The target is tRNA1(Val) (adenine(37)-N6)-methyltransferase from Flavobacterium johnsoniae.

Target sequence: MFQFKQFSVKQDKTAMKVGTDGVLLGSWAPVFHNPFSILDIGAGTGIIALMLAQRTHAEQIDALEIDEDAYEQAVENFEASPWGDRLFCFHAGLDEFIEEPEDEYDLIVSNPPFYAEDYKTNDEQRDLARFQDAMPFEEIVEAADLLLSENGILAVIIPFKEEAKFTALAKDFELYPIKITRVKGTPKSEIKRSLLAFSRNEVSEIEIDELVIEIDRHIYTPEYIDLTKEFYLKM

Starting minibinder, 68 residues: SRLALGQRVARDARAAGLIIYGLAYDDDDDPVFYVRPDDDRPVVIRVPSQAVARDAAGRLRTRTVRAR

Folding the sequences together gives this model.
């Protein structure tokens, strides 16, 4: 069980555990528009939905998870949390979810699974197999196009090397970048992740910044502490 | 369509004040809800695929099966 300041996350039933990417997105996702409804695509343990329940007054926080064990874990975590009356998980695939959309969402978030970033191959068959195990970026963007409210925001965390591709794909669905935060482990490290936010309303100037997690080994930056201090016990 | 039925039932249940934590489906594609109907413990409610019926007052009429 992973313990945060205001809630706990059981993860015994899932292969996917609480990790840095989920906490980054859950703490970073824009909420300045005061979302009433939130969708977490590929919820896993439900960590991002739980963090958003803490950060917002959203009355409807829906999670979507196709894996049965992860779904069961997420609903247990929602029930045990202080915000169970606002949290709900669907055991379903995204393709099913968008066939007959019932709701619109003011914020959609996803930490999608993806294949290894440093893998270099021209083996088309191996790439197809790994791609089939991950949720396609196009499916996420298409779902956002169908489900976002007029002033809704899509927020994702993806590998940095996929930032340009995902951004171009989102623009094809008239979803425009409004904020980009590129994440490094240390000041000298390569950028590994992109936190991206999109809106239907194009902005004149995209907010672009960088987040460094550690100053050096075992010492967090002030920026990372400020981002995560309301969640981690030791911050 | 199974998801659409389950979503409509969940929406109606929420409007009636019921706290629902999750929606899944059994082997017959019947919706199965994870709910906490009172202060005790959560229960699982199964809704038959025959569709939710409404009585003359428009209230939900479902066949409920408890499972663990």
């Amino acid at each position: 069980m992973f313990q945060f300041k205001q809630f706990s996350v059981k993860q015994d039933k899932t292969a996917m555990k609480v990790g840095t990417d989920g906490v980054l997105l859950g703490s970073w996702a824009p909420v300045f528009h005061n979302p009433f409804s939130i969708l977490d695509i590929g919820a896993g343990t439900g960590i991002i939905a739980l963090m958003l329940a803490q950060r917002t007054h959203a009355e409807q926080i829906d999670a979507l998870e196709i894996d049965e064990d992860a779904y069961e874990q997420a609903v247990e975590n929602f029930e045990a949390s202080p915000w169970g009356d606002r949290l709900f998980c669907f055991h379903a695939g995204l393709d099913e979810f968008i066939e007959e959309p019932e709701d619109e969402y003011d914020l959609i978030v996803s930490n999608p699974p993806f294949y290894a970033e440093d893998y270099k191959t021209n083996d088309e068959q191996r790439d197809l197999a790994r791609f089939q195990d991950a949720m396609p970026f196009e499916e996420i963007v298409e779902a956002a196009d169908l489900l976002l409210s007029e002033n809704g925001i899509l927020a994702v965390i993806i590998p940095f090397k996929e930032e340009a591709k995902f951004t171009a794909l989102a623009k094809d669905f008239e979803l425009y970048p409004i904020k980009i935060t590129r994440v490094k482990g240390t000041p000298k490290s390569e950028i590994k992740r992109s936190l991206l936010a999109f809106s239907r309303n194009e902005v004149s100037e995209i907010e672009i910044d960088e987040l460094v997690i550690e100053i050096d080994r075992h010492i967090y930056t002030p920026e990372y502490i400020d981002l995560t201090k309301e969640f981690y016990l030791k911050m | 369509s199974r998801l659409a039925l389950g979503q409509r039932v969940a929406r109606d249940a929420r409007a009636a004040g019921l706290i629902i934590y999750g929606l899944a489906y059994d082997d017959d594609d019947d919706p199965v809800f994870y709910v906490r109907p009172d202060d005790d413990r959560p229960v699982v409610i199964r809704v038959p695929s025959q569709a939710v019926a409404r009585d003359a007052a428009g209230r939900l009429r479902t066949r409920t099966v408890r499972a663990r």

All structures and outcomes here are computed, not measured, and real binding may differ.

## Trial 1: Y21S and D38R

Could Y21S with D38R give the binder a tighter hold? No, the predicted hold is far looser. In the starting design, our first incumbent, Tyr21 on the first strand rests against the target's Phe78, Glu79 and Gly84, while loop residue Asp38 makes no lasting contact. After the swaps, the binder cannot be placed reliably. We might suspect the missing ring, but this pair cannot tell us.

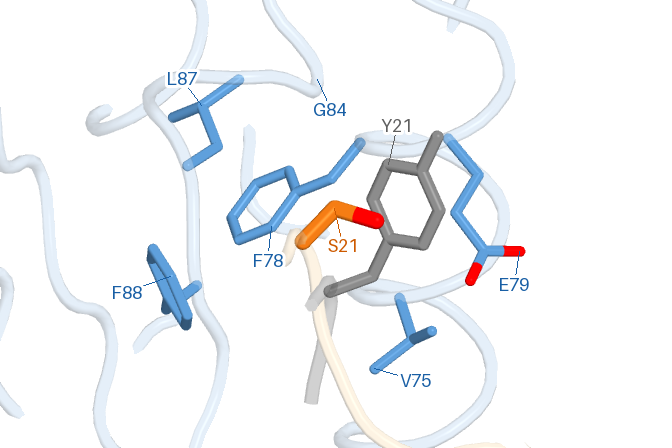
Y21S, with the old side chain gray, the new one orange, and target residues including Phe78, Glu79 and Gly84 blue. Dashes in these pictures mark polar contacts in a single prediction; the text counts only contacts that most of the models share.

## Trial 2: Y21S

With Y21S alone, would the binder hold on more firmly? No, far less firmly, the prediction says, and again it has no dependable position. So D38R is not needed for the damage. Serine probably leaves bare some of the target surface that the ring covers.

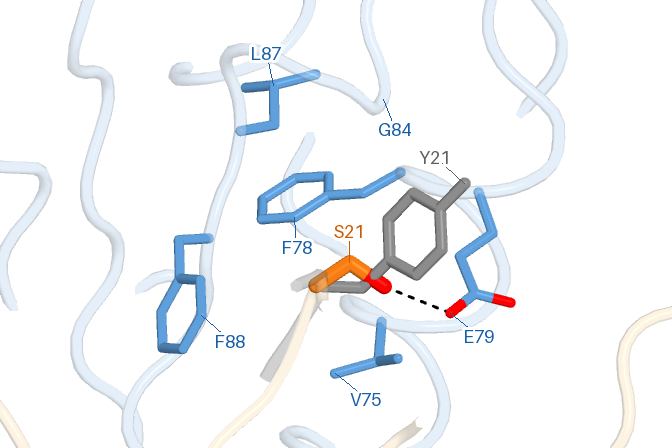
Y21S beside the target's Val75, Phe78, Glu79 and Gly84.

## Trial 3: A24L

Does A24L favour binding or disfavour it? It strongly disfavours predicted binding. The binder's Ala24, on the first strand, nestles against the target's Tyr71 and His91; with leucine, no convincing complex emerges. Perhaps its branched side chain fits awkwardly beside those rings.

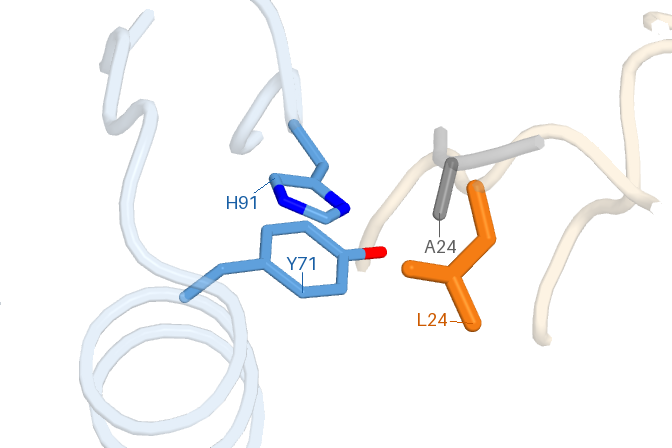
A24L beside the target's Tyr71 and His91.

## Trial 4: Y21S and Y34R

Could Y21S with Y34R tighten the hold? Yes, the modelled hold is slightly tighter, and this pair gives us a new incumbent. The binder's Ser21 keeps the backbone hydrogen bond to the target's Cys89 and adds a hydrogen bond to its Glu79. On the binder's second strand, Arg34 lies against target Val75 as Tyr34 does, but replaces a hydrogen bond to Glu79 with a salt bridge. Binder Arg36 meanwhile loses its own bridge to Glu79.

Only Y34R separates this design from trial 2, so arginine rescues the serine variant, plausibly because the two side chains cooperate in holding one carboxylate.

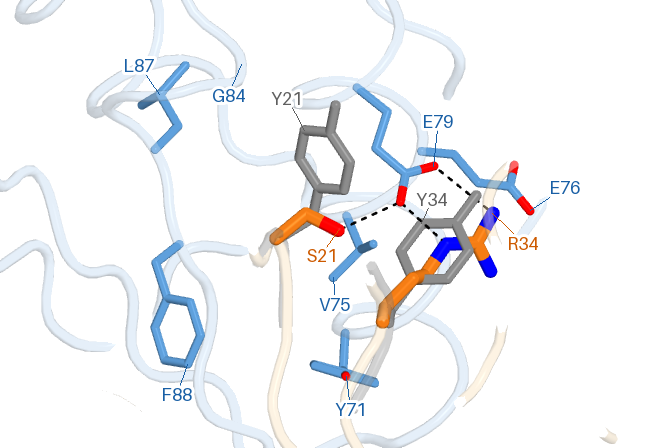
Y21S and Y34R near the target's Val75, Glu76 and Glu79.

## Trial 5: L3I and L23T

Given L3I and L23T, would the binder grip more firmly? No, it is expected to grip far less firmly. Its Leu3, on the first helix, touches the target's Ala92, Glu96 and Phe97, and its Leu23, on the first strand, covers the target's Phe88 and Phe90. The variant finds no reliable placement. Reshaping one leucine and making the other smaller and polar may spoil this largely greasy packing, though either swap could be responsible.

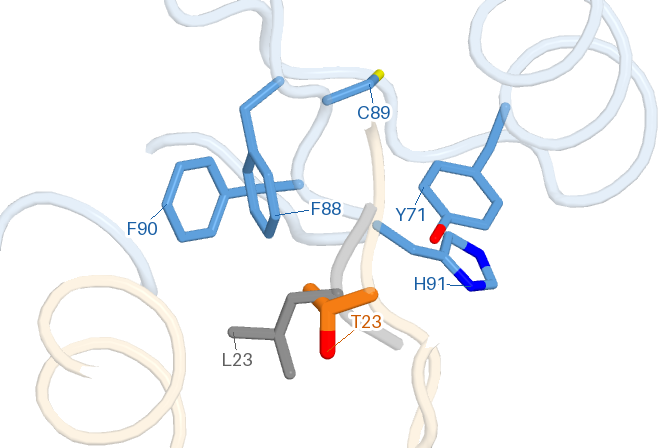
L23T near the target's Tyr71, Phe88 and Phe90.

## Trial 6: S21T

Does S21T help binding or hinder it? It hinders computed binding. Threonine keeps serine's hydrogen bonds to the target's Glu79 and Cys89. Elsewhere, binder Ala4 leaves target Glu100, while binder Arg34 gains a salt bridge to target Glu72. These contacts offer no clear explanation; the extra methyl may subtly disturb the local geometry.

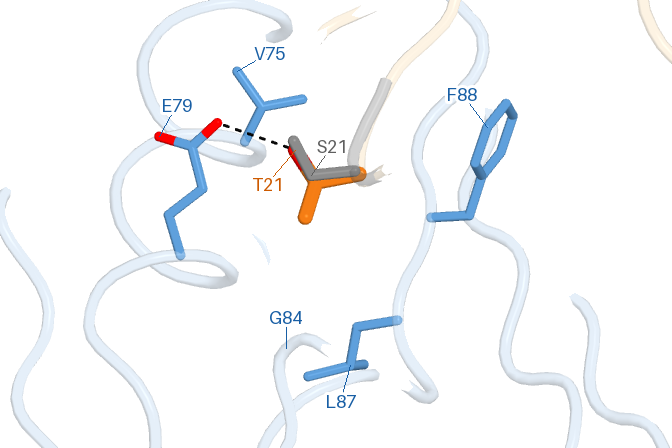
S21T beside the target's Val75, Glu79 and Gly84.

## Trial 7: A4R and S21I

Could A4R with S21I secure a tighter hold? No, a looser one is predicted. On the binder's first helix, Arg4 turns alanine's simple contact with target Glu100 into a salt bridge and a hydrogen bond. Binder Ile21 meets the target's Val75, Glu79 and Gly84, but its side chain cannot hydrogen-bond. That loss may outweigh the gains, although we cannot separate the swaps.

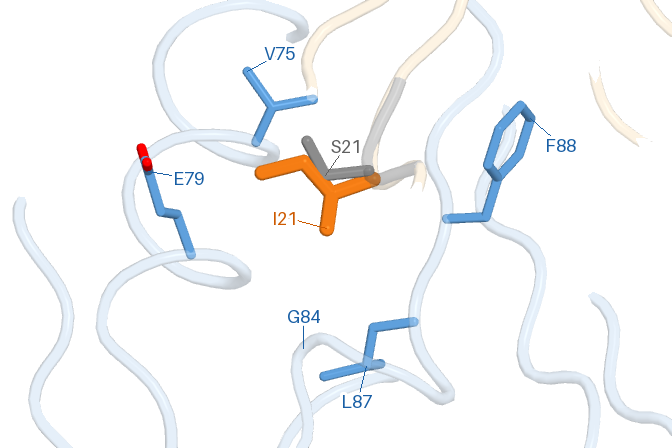
S21I beside the target's Val75, Glu79 and Gly84.

## Trial 8: R36N

With R36N, would the binder hold on more firmly? No, about as firmly as before in the prediction, so the incumbent stays. In a binder loop, Arg36 hydrogen-bonds to the backbone of target Glu79. Asparagine touches Glu79 and bonds to the backbone of target Gly84 instead, apparently an even trade.

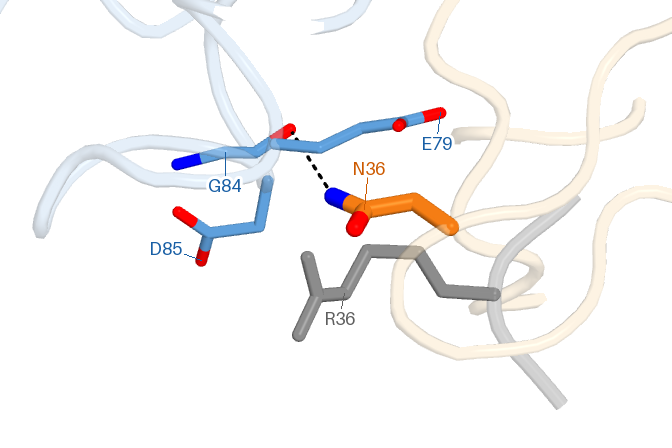
R36N near the target's Glu79, Gly84 and Asp85.

## Trial 9: F33L

Does F33L favour binding or disfavour it? It favours predicted binding, and joins the incumbent. Yet neither side chain at this second-strand position keeps steady contact with the target. Binder Arg36 settles against target Glu79, while the binder's first few residues lose contacts with the target's Ala92 and Glu100. The contacts do not explain the gain, which may come from packing within the binder.

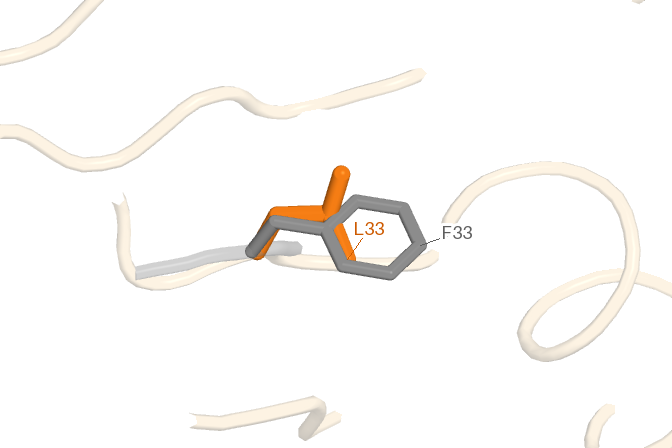
F33L, with no target residue close enough to be drawn.

## Trial 10: A24R

Could A24R give a tighter hold? No, the modelled hold stays similar, and alanine remains. Binder Arg24 touches the target's Tyr71 and His91 just as alanine does, and adds no salt bridge. Recall leucine here: size alone seems not to be its problem. Arginine's flexible chain may adapt better, though the two swaps are made on different incumbents.

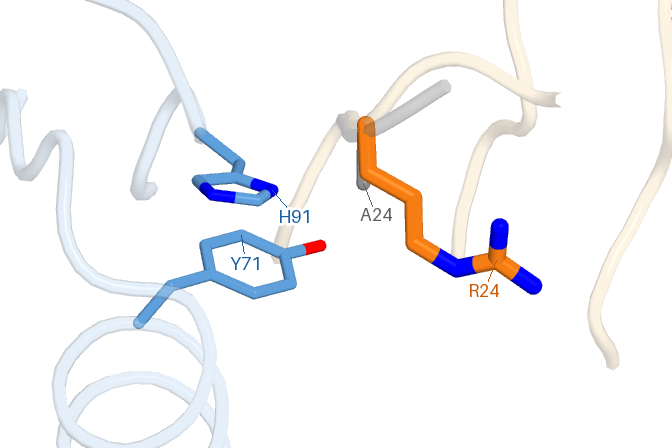
A24R beside the target's Tyr71 and His91.

## Trial 11: L23I

Given L23I, would the binder hold more firmly? No, it is expected to hold about as firmly, so leucine stays. Both residues cover the target's Phe88 and Phe90, and their backbones hydrogen-bond to its Tyr71, Cys89 and His91. Either hydrophobic shape seems acceptable while the strands remain paired.

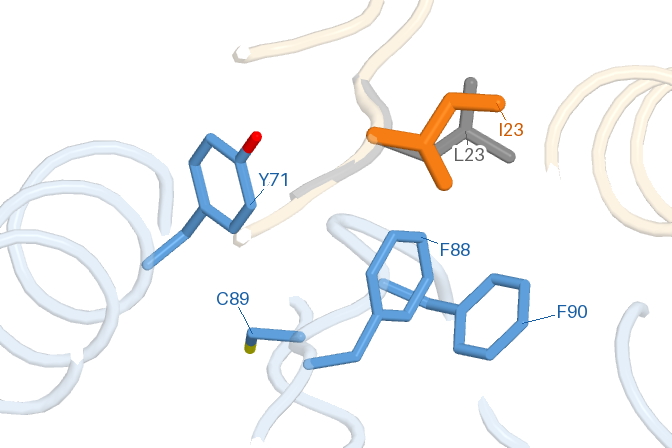
L23I near the target's Tyr71, Phe88, Cys89 and Phe90.

## Trial 12: Q7M

Does Q7M work for binding or against it? Against it, by the prediction. On the binder's first helix, methionine lies against the target's Phe90 and Glu102 just as glutamine does, so the contacts leave the result unexplained. A polar amide may better suit a spot bordered by an acid.

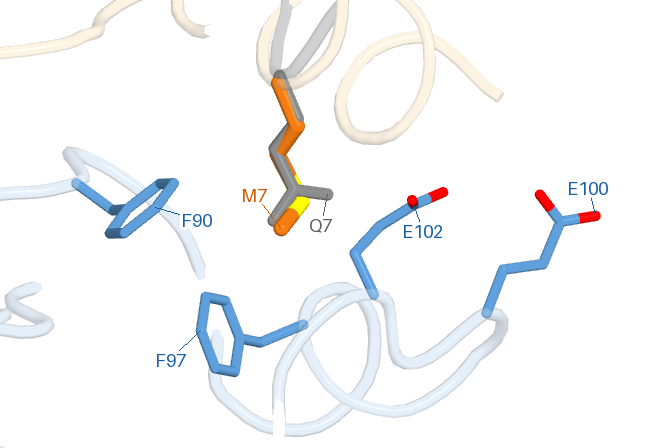
Q7M among the target's Phe90, Phe97, Glu100 and Glu102.

## Trial 13: R14D and I19L

Could R14D with I19L tighten the grip? No, the computed grip is far looser, with no trustworthy arrangement of the pair. In the incumbent, Arg14 on the first helix leans on target Phe88, and loop residue Ile19 on target Asp85. A negative charge in place of a positive one may be unwelcome on so acidic a surface, but I19L could share the blame.

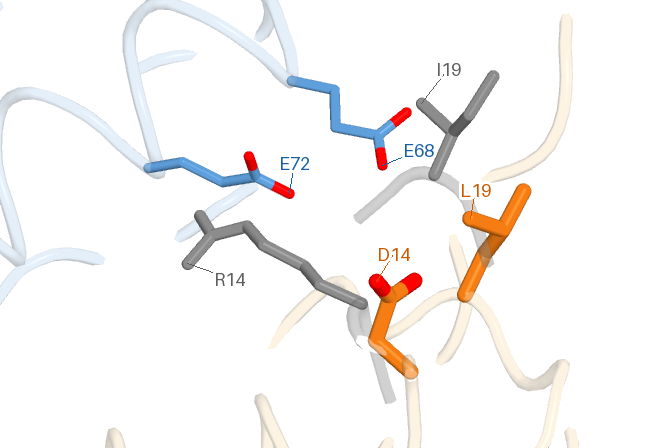
R14D and I19L, with the old binder laid onto the new pose and the target's Glu68 and Glu72 drawn.

## Trial 14: R34L

With R34L, would the binder hold on more firmly? No, far less firmly in the prediction, which cannot settle where it sits. Binder Arg34 lies across the target's Val75 and Glu79 and pairs with the latter's charge. Leucine can offer neither that salt bridge nor the original tyrosine's hydrogen bond, which suggests that Glu79 needs a polar partner here.

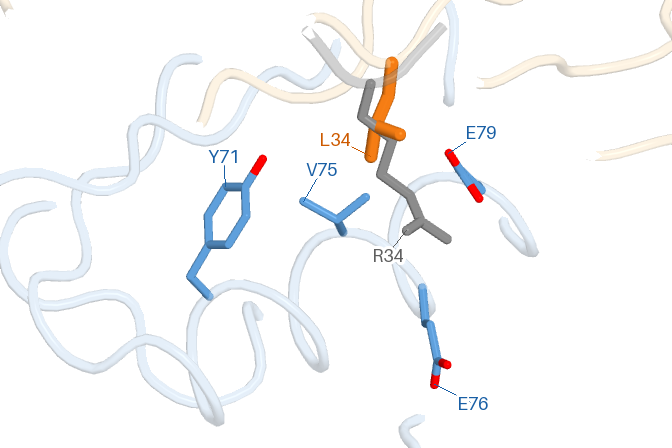
R34L near the target's Val75, Glu76 and Glu79.

## Trial 15: R2K

Does R2K favour binding or disfavour it? It disfavours modelled binding. Arg2, early in the binder's first helix, forms a salt bridge with target Glu96, which lysine only grazes. The charge is the same, so arginine's longer reach and broader head probably matter.

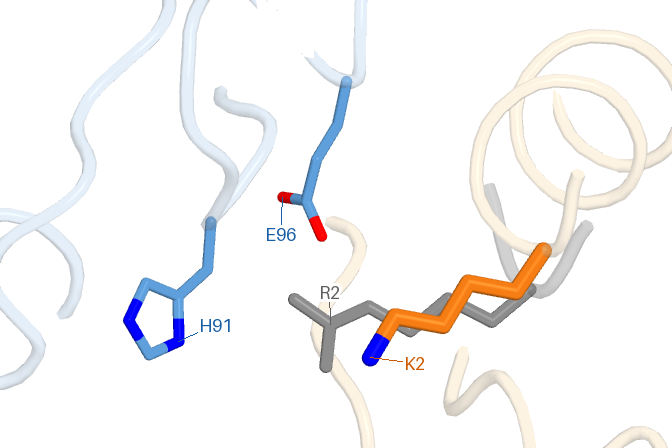
R2K near the target's His91 and Glu96.

## Trial 16: S21A

Could S21A give a tighter hold? No, a far looser one is predicted. Binder Ala21 keeps the backbone bond to target Cys89 and touches the target's Val75 and Glu79, but the hydrogen bond to Glu79 is gone. Binder Arg34 also slips off Val75. Since the swap removes only a hydroxyl, that group appears to help organise this whole patch.

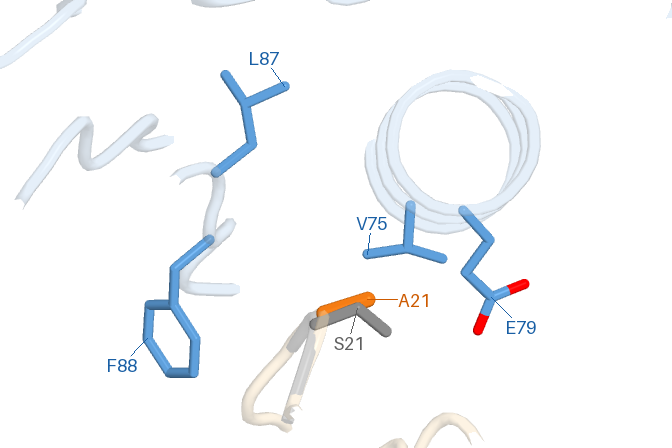
S21A beside the target's Val75 and Glu79.

## Trial 17: R2Y and R14M

Given R2Y and R14M, would the binder grip more firmly? No, it is expected to grip far less firmly, and has no clear seat on the target. The incumbent's Arg2 bridges to target Glu96, and its Arg14 rests on target Phe88. Taking two positive charges from the first helix may weaken its attraction to this acidic face; each swap's share is unknown.

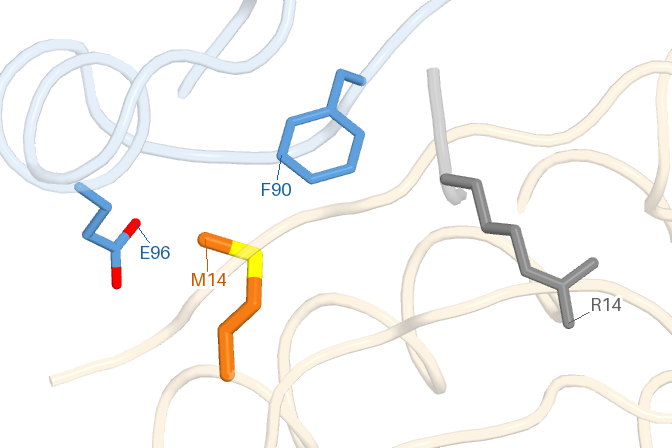
R14M, with the old binder laid onto the new pose and the target's Phe90 and Glu96 drawn.

## Trial 18: Y25F

Does Y25F help binding or hinder it? It helps predicted binding, and the swap is kept. On the binder's first strand, tyrosine and phenylalanine alike only brush target His91, and no other contact changes. The contacts therefore do not tell us why dropping the hydroxyl helps.

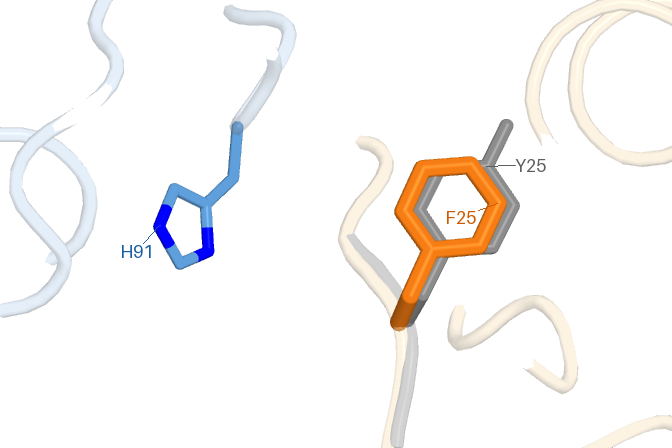
Y25F near the target's His91.

## What this target wants

The best design overall carries Y21S, Y25F, F33L and Y34R. It is predicted to bind far better than the start, with moderate confidence in the modelled interface.

Final sequence: SRLALGQRVARDARAAGLIISGLAFDDDDDPVLRVRPDDDRPVVIRVPSQAVARDAAGRLRTRTVRAR

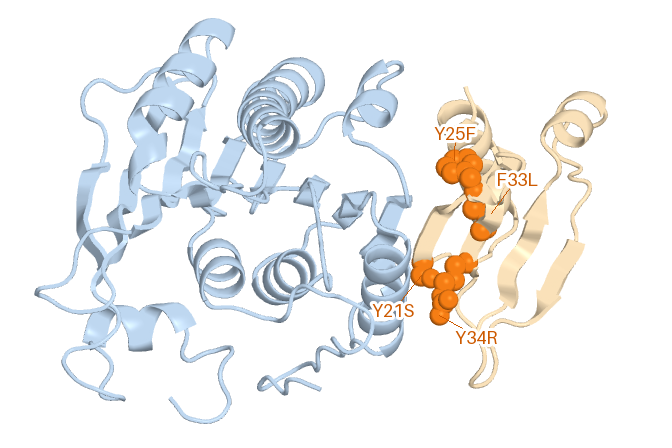
The whole final complex, with the target pale blue, the binder pale orange, and the side chains changed by Y21S, Y25F, F33L and Y34R as orange spheres.

The predictions favour a binder strand whose backbone pairs, at positions 21 and 23, with the target's Cys89 and His91. They favour hydrophobic cover for the target's Phe88, Phe90 and Phe97, supplied by the binder's Leu3, Ile20 and either leucine or isoleucine at 23.

Around that core, they favour polar partners for the target's acids: binder Arg2 for Glu96, Gln7 and Arg11 beside Glu102, and Ser21 together with Arg34 for Glu79. Leu33 and Phe25 in the binder also help, although they have little or no contact with the target.

On the binder, the predictions advise against Ser21 without Arg34, threonine or alanine at 21, leucine at 24 or 34, lysine at 2 and methionine at 7. Replacing Arg14 also looks risky, though that evidence comes only from paired swaps.